The target is adenylate kinase from Mycoplasmatota.

Target sequence: MIRLIFLGAPGTGKGTISSYLKEQHGFFHISSGDLFRFYAKEEKTALAEEIKSYINNGLYVPDELTNRTVADFYHKNQSQDKIIFDGYPRTLNQCEYIDEIIKFTHVILLQPTDWDMIINRLSLRRSCPQCKRIYNINSVDFKPKVANLCDLCKVELIHRKDDDPSVVSTRINVYNEQTKPVIEYYKKKNLLHVVDANKSFEELYKLVLEIVNK

Starting minibinder: QSPIELFYLLFGGYDSEFEFFMEVAVELAEEARNTDDPEKSEELLEKIDRILKQLYENFGYSYEKMEEFINQIL

Predicted complex (target, then binder):
Amino acid sequence: MIRLIFLGAPGTGKGTISSYLKEQHGFFHISSGDLFRFYAKEEKTALAEEIKSYINNGLYVPDELTNRTVADFYHKNQSQDKIIFDGYPRTLNQCEYIDEIIKFTHVILLQPTDWDMIINRLSLRRSCPQCKRIYNINSVDFKPKVANLCDLCKVELIHRKDDDPSVVSTRINVYNEQTKPVIEYYKKKNLLHVVDANKSFEELYKLVLEIVNK
Amino acid sequence: QSPIELFYLLFGGYDSEFEFFMEVAVELAEEARNTDDPEKSEELLEKIDRILKQLYENFGYSYEKMEEFINQIL
Repeated sequence: MIRLIFLGAPGTGKGTISSYLKEQHGFFHISSGDLFRFYAKEEKTALAEEIKSYINNGLYVPDELTNRTVADFYHKNQSQDKIIFDGYPRTLNQCEYIDEIIKFTHVILLQPTDWDMIINRLSLRRSCPQCKRIYNINSVDFKPKVANLCDLCKVELIHRKDDDPSVVSTRINVYNEQTKPVIEYYKKKNLLHVVDANKSFEELYKLVLEIVNK
Repeated sequence: QSPIELFYLLFGGYDSEFEFFMEVAVELAEEARNTDDPEKSEELLEKIDRILKQLYENFGYSYEKMEEFINQIL
């Protein structure tokens, strides 16, 4: 039985590895944003009405309600063998609440040793607006065959606005500052595993699997 | 392409909470575009503004780039 918390700033590959674990290794995925969407659109419970009330008023969902939403969904799915938590917990309040409900087995932090490489990787990334395929314009292995054109759709590639170095560094800094208490919380519980995010995808996912399978 | 599809092409793929709240902001913007009532429109724009400020504060996404995108819907 695996209860994994997956931590990583923008550009560390967290989303790619998380999707791989879900699709290839049967990890059941819990994230607060996906749960808000589910409860707002599909559930007809008192909890769902509380979530909709915040959303309909343009209000961010507070920790207290986020915590109850995750706990409610976890209780309904706790028979799952392998669960990955992505994007939750993200605050000390959330850690303290959910740790009384869920016995986490592993916490993995994707931590770059070279942040400039991560920012540079994002600055060179291009996307097809049609098929969503990802390219890296100076990478031998991942560049488009014809400059600025998708190999499949033949349409012009775009640089996503959230990959721009001027905005991505702010996102990274906010993430790192907010995540420090979460990292320290699970380090004190001897659950934290730090993995070098500058490793290749193949090395990263193999290392993640080795950690959770011990 | 719908505004939500264009949002995902330009901003999506990293944080489920950010994605969810931007979906809410896009839906409010579409509603604001489709209403003739100035008081309703102002109320919807205030809700959008609150969402974008929270996304900047909690996640560090650029308020200006998000606002620019939303203004294309309005």

All structures and binding outcomes here are computational predictions, and none has been measured.

## Trial 1: E27Q/R50V

Binder E27 grazes target K41, and R50 hydrogen-bonds to the backbone of target N57. Against the start, E27Q/R50V is predicted to give a poorer binder. Q27 has no stable partner and V50 only brushes target G58. The lost hydrogen bond may be responsible, and neither replacement is kept.

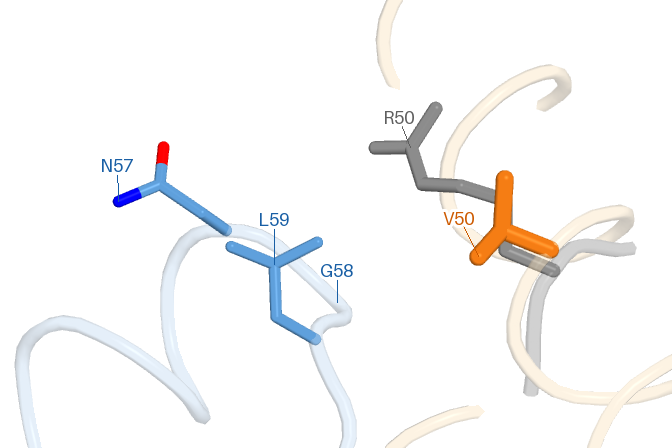
R50V beside target N57, G58 and L59, with the old side chain gray, the new one orange and target residues blue. The close-ups each come from a single predicted structure, whose polar contacts are dashed; only those that persist from model to model count as bonds in the text.

## Trial 2: F21W/L28F

On binder helix 2, F21 rests against target F36 and Y60, while L28 makes no lasting contact. With F21W/L28F, binding is expected to be tighter. W21 lies against target I55 and G58, and F28 reaches target N56. The extra packing may outweigh hydrogen bonds lost elsewhere, though neither replacement can be credited alone. This becomes the working design.

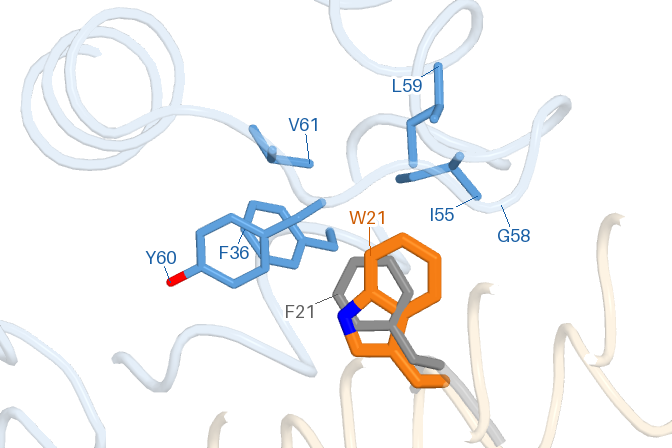
F21W among target F36, I55, G58 and Y60.

## Trial 3: L55D

Binder L55, on helix 3, has no consistent partner. According to the model, L55D likely enhances binding. D55 hydrogen-bonds to target Y60 through both side chain and backbone, suggesting that a polar acceptor is more useful here than leucine. It joins the working design.

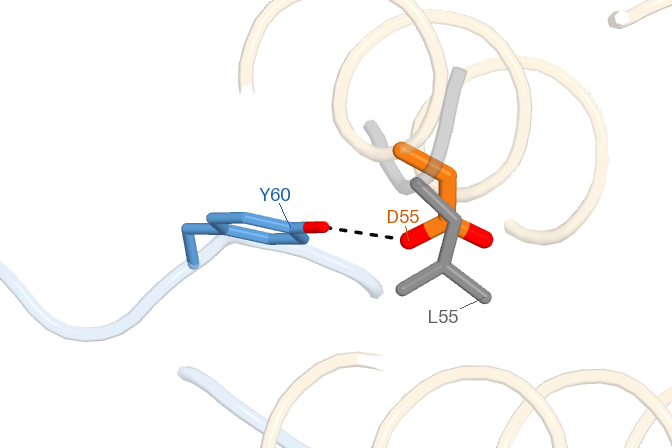
L55D next to target Y60.

## Trial 4: W21R/N58Q

Binder W21 contacts target I55, L59 and Y60. Binder N58 leans on target Y60 and bonds through its backbone to target Q178. W21R/N58Q is predicted to weaken the working design and is dropped. Q58 keeps the same contacts, while R21 bonds to the backbone of target L59 but packs only against Y60. Arginine is probably a poor cover for this hydrophobic patch.

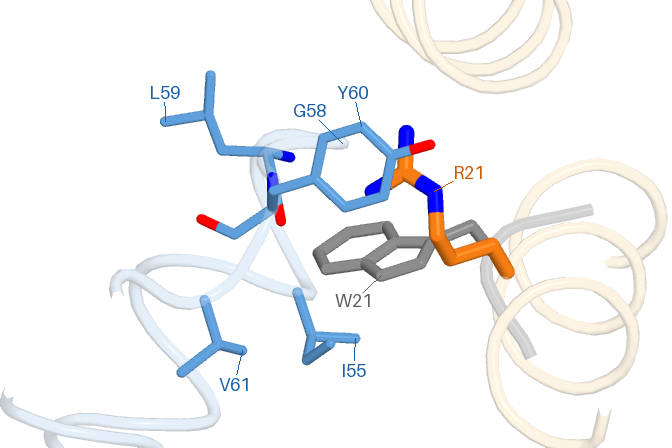
W21R facing target I55, L59 and Y60.

## Trial 5: L9I/E17T

Binder L9 touches target P129 and I158. Binder E17 meets target S32 by a hydrogen bond, F36 by packing and R90 by a salt bridge. With L9I/E17T, binding is expected to be about as tight. Of those contacts, only the ones to P129 and S32 survive, but new bonds from binder S16 to target S32 may compensate. The working design stands.

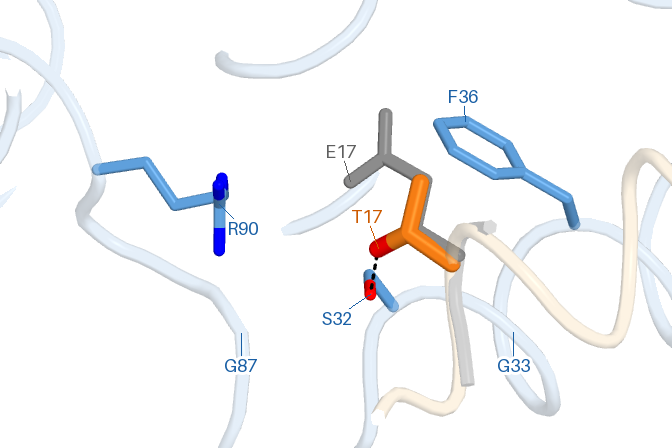
E17T near target S32, F36 and R90.

## Trial 6: G60K

Binder G60, in a loop, skims target T170, R171 and V174. The model says G60K likely diminishes binding, so glycine stays. K60 gains packing with T170 and V174, so its contacts don't explain the decline. The loop may prefer glycine's backbone freedom.

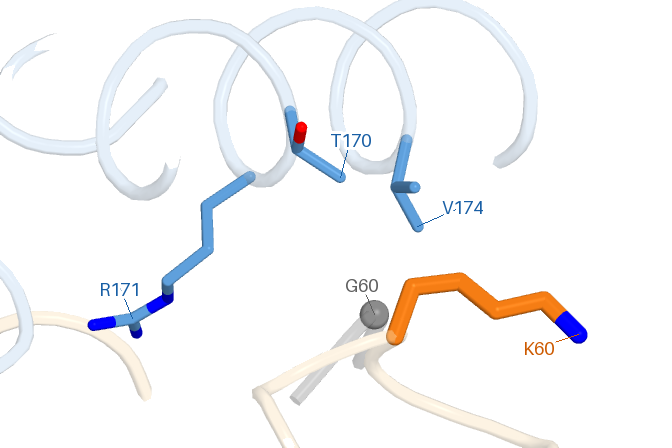
G60K beside target T170, R171 and V174.

## Trial 7: L10A

Binder L10, on helix 1, lies against target K161, and their backbones share a hydrogen bond. L10A is predicted to leave binding about unchanged and is not adopted. A10 only grazes target R160, K161 and D162, suggesting that leucine's closer contact adds little.

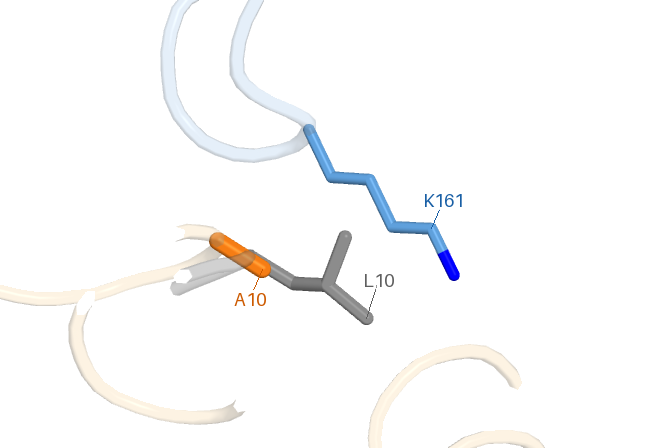
L10A next to target K161.

## Trial 8: F59D/G60F

Binder F59 ends helix 3 against target Y60 and R90, while G60 skims the target helix around R171. With F59D/G60F, binding is expected to be far weaker. D59 merely brushes target R171 and V174, and F60 finds no steady partner. Losing the aromatic packing, straining the loop, or both could account for this. The pair is discarded.

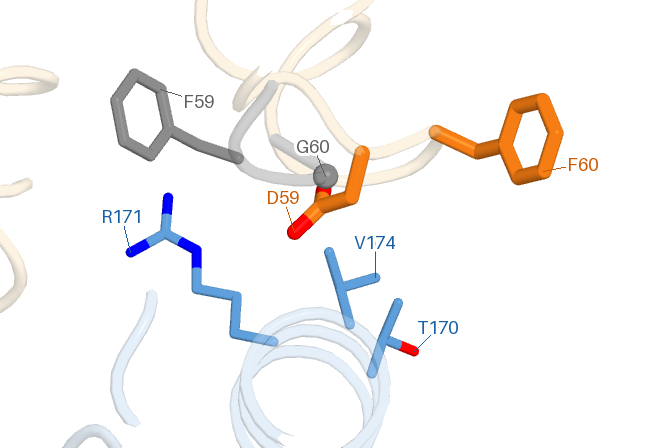
F59D/G60F near target T170, R171 and V174, with the old binder laid onto the new pose.

## Trial 9: F11Y

Binder F11, on helix 1, rests on target D162. In the model, F11Y likely has little effect on binding. Y11 contacts target K161 as well as D162, so the hydroxyl seems tolerated without being useful. F11 stays.

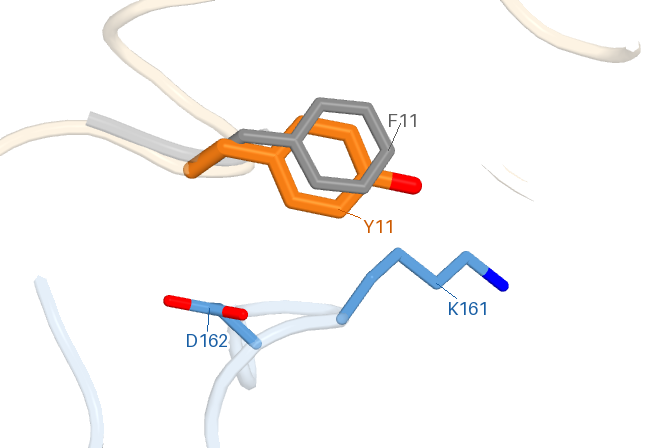
F11Y beside target K161 and D162.

## Trial 10: F20V/N58D

Binder F20 spans target G33, F36, R37 and I55, while N58 contacts target Y60 and Q178. Against the working design, F20V/N58D is predicted to give a far poorer binder and is dropped. V20 no longer reaches F36 or I55, and D58 trades the Q178 bond for a salt bridge with target R90. Valine probably underfills the hydrophobic patch, though N58D may share the blame.

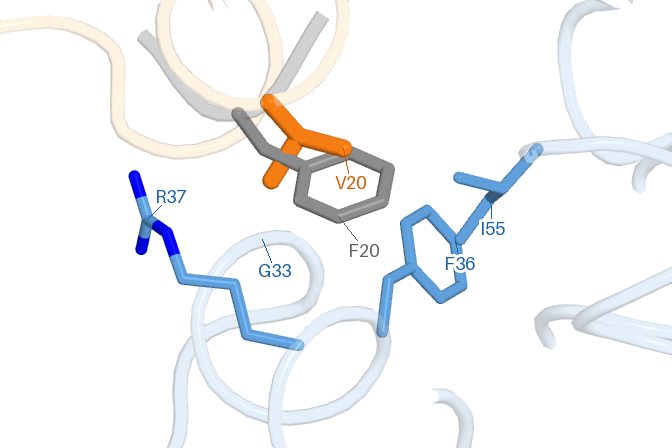
F20V among target G33, F36, R37 and I55.

## Trial 11: E19D/W21F

Binder E19 scarcely reaches target R37, and W21 covers target I55, L59 and Y60. With E19D/W21F, the binder is expected to bind more tightly. D19 remains peripheral, while the restored F21 keeps tryptophan's partners and adds target F36. The smaller ring may fit better, but its effect is not isolated. Both replacements enter the working design.

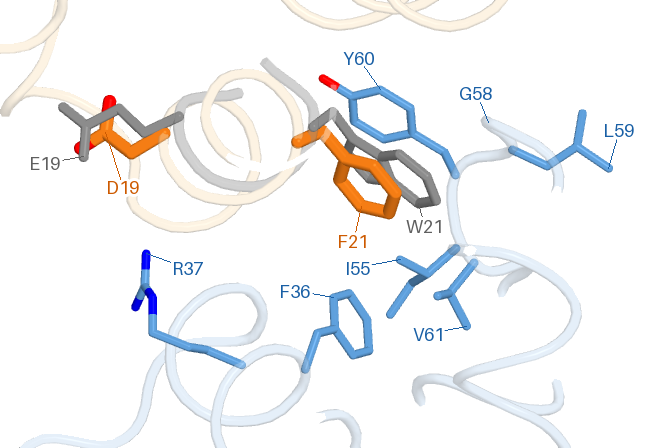
E19D/W21F with target F36, R37, I55, L59 and Y60.

## Trial 12: E57I/K65F

Binder E57 bonds through its backbone to target Q178, and K65, on helix 4, touches target V167. The model suggests E57I/K65F makes little difference to binding. Both contacts persist, plausibly because neither needs a charge, and F65 also reaches target K161. Neither replacement is kept.

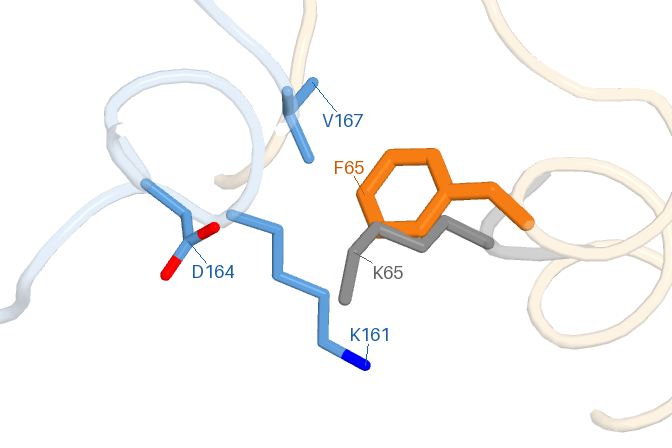
K65F near target K161, D164 and V167.

## Trial 13: L9I/F18H

Binder L9 now nestles against target P129, K132 and I158, with a backbone bond to R160. Binder F18 grazes target Y60. L9I/F18H is predicted to leave binding much the same, and the working design stands. I9 retains only P129 and H18 still grazes Y60, so leucine's wider reach again looks dispensable.

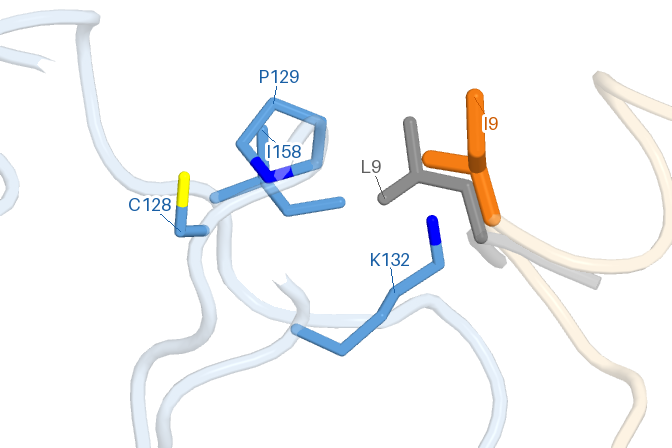
L9I among target C128, P129, K132 and I158.

## Trial 14: K47L/K65M

Binder K47 lies along target N56 and N57, bonding to the N56 backbone, while K65 touches target V167. With K47L/K65M, the binder is expected to hold about as tightly. L47 keeps the N57 contact and M65 keeps V167, so nonpolar chains can apparently stand in for these lysines. Neither is carried forward.

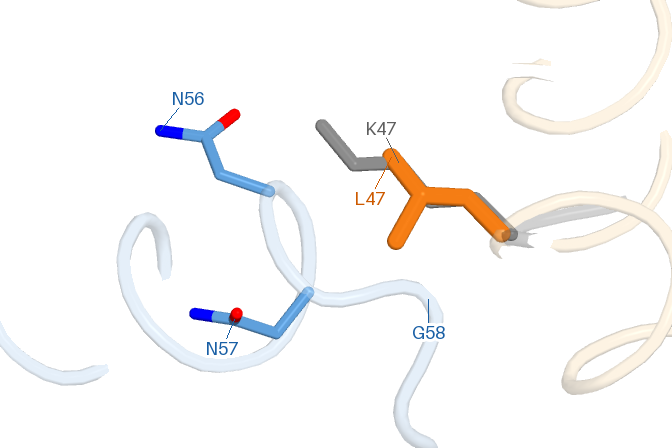
K47L beside target N56, N57 and G58.

## Trial 15: F18K

Binder F18, on helix 2, has only a glancing contact with target Y60. From what the model says, F18K likely diminishes binding, so F18 stays. K18 touches just as lightly, leaving the contacts uninformative. Since histidine was tolerated alongside L9I, a ring may support the binder's fold, or a positive charge may be unwelcome.

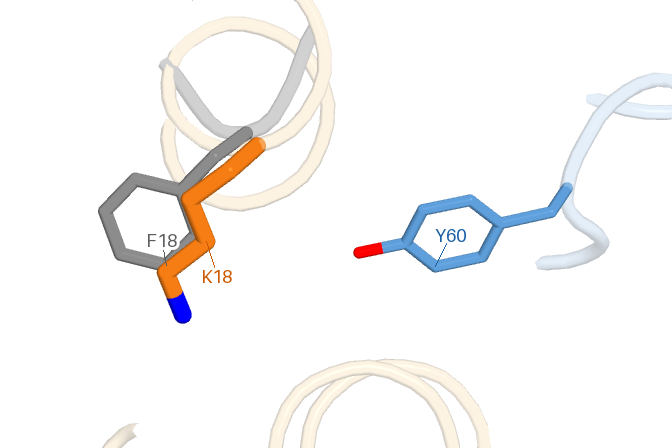
F18K next to target Y60.

## Trial 16: F28Y/S62D

Binder F28 rests on target N56, while loop residue S62 has no regular partner. F28Y/S62D is predicted to leave binding essentially unchanged and is not adopted. Y28 hydrogen-bonds to the backbone of target I55, perhaps an even trade for the packing, and D62 stays unengaged.

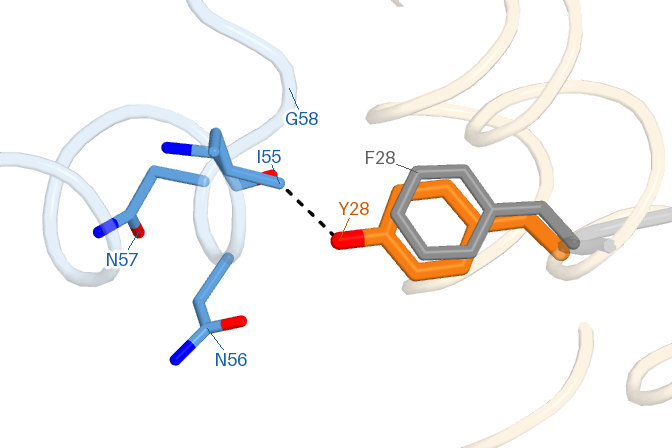
F28Y near target I55, N56 and N57.

## What this target wants

The best design overall carries E19D/L28F/L55D. It is predicted to bind far better than the start, with a confidently modelled interface.

Final sequence: QSPIELFYLLFGGYDSEFDFFMEVAVEFAEEARNTDDPEKSEELLEKIDRILKQDYENFGYSYEKMEEFINQIL

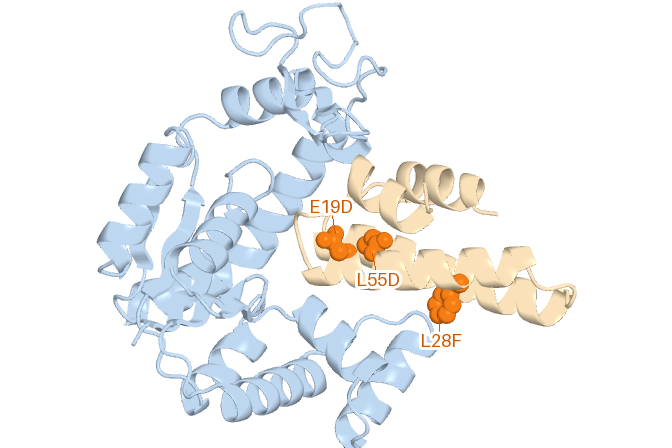
The final complex, with the target pale blue, the binder pale orange and side chains that differ from the start as orange spheres.

The predictions favor an aromatic center: binder F20 and F21 over the target patch formed by F36, I55, L59 and Y60, and binder F59 against target Y60 and R90. Around it, they favor aspartate at binder position 55 to hydrogen-bond with target Y60, glycine at binder position 60, and rings at 18 and 28. Binder positions 9, 10, 11, 17, 47, 57, 62 and 65 appear tolerant of the replacements tried.

They disfavor lysine at binder positions 18 and 60, arginine at 21, the E27Q/R50V pair, and especially a small side chain at 20 or an acid at 59. The warnings at 20, 21 and 59 are inferences from paired replacements, but in each case an aromatic ring and some of its packing are lost, and predicted binding falls.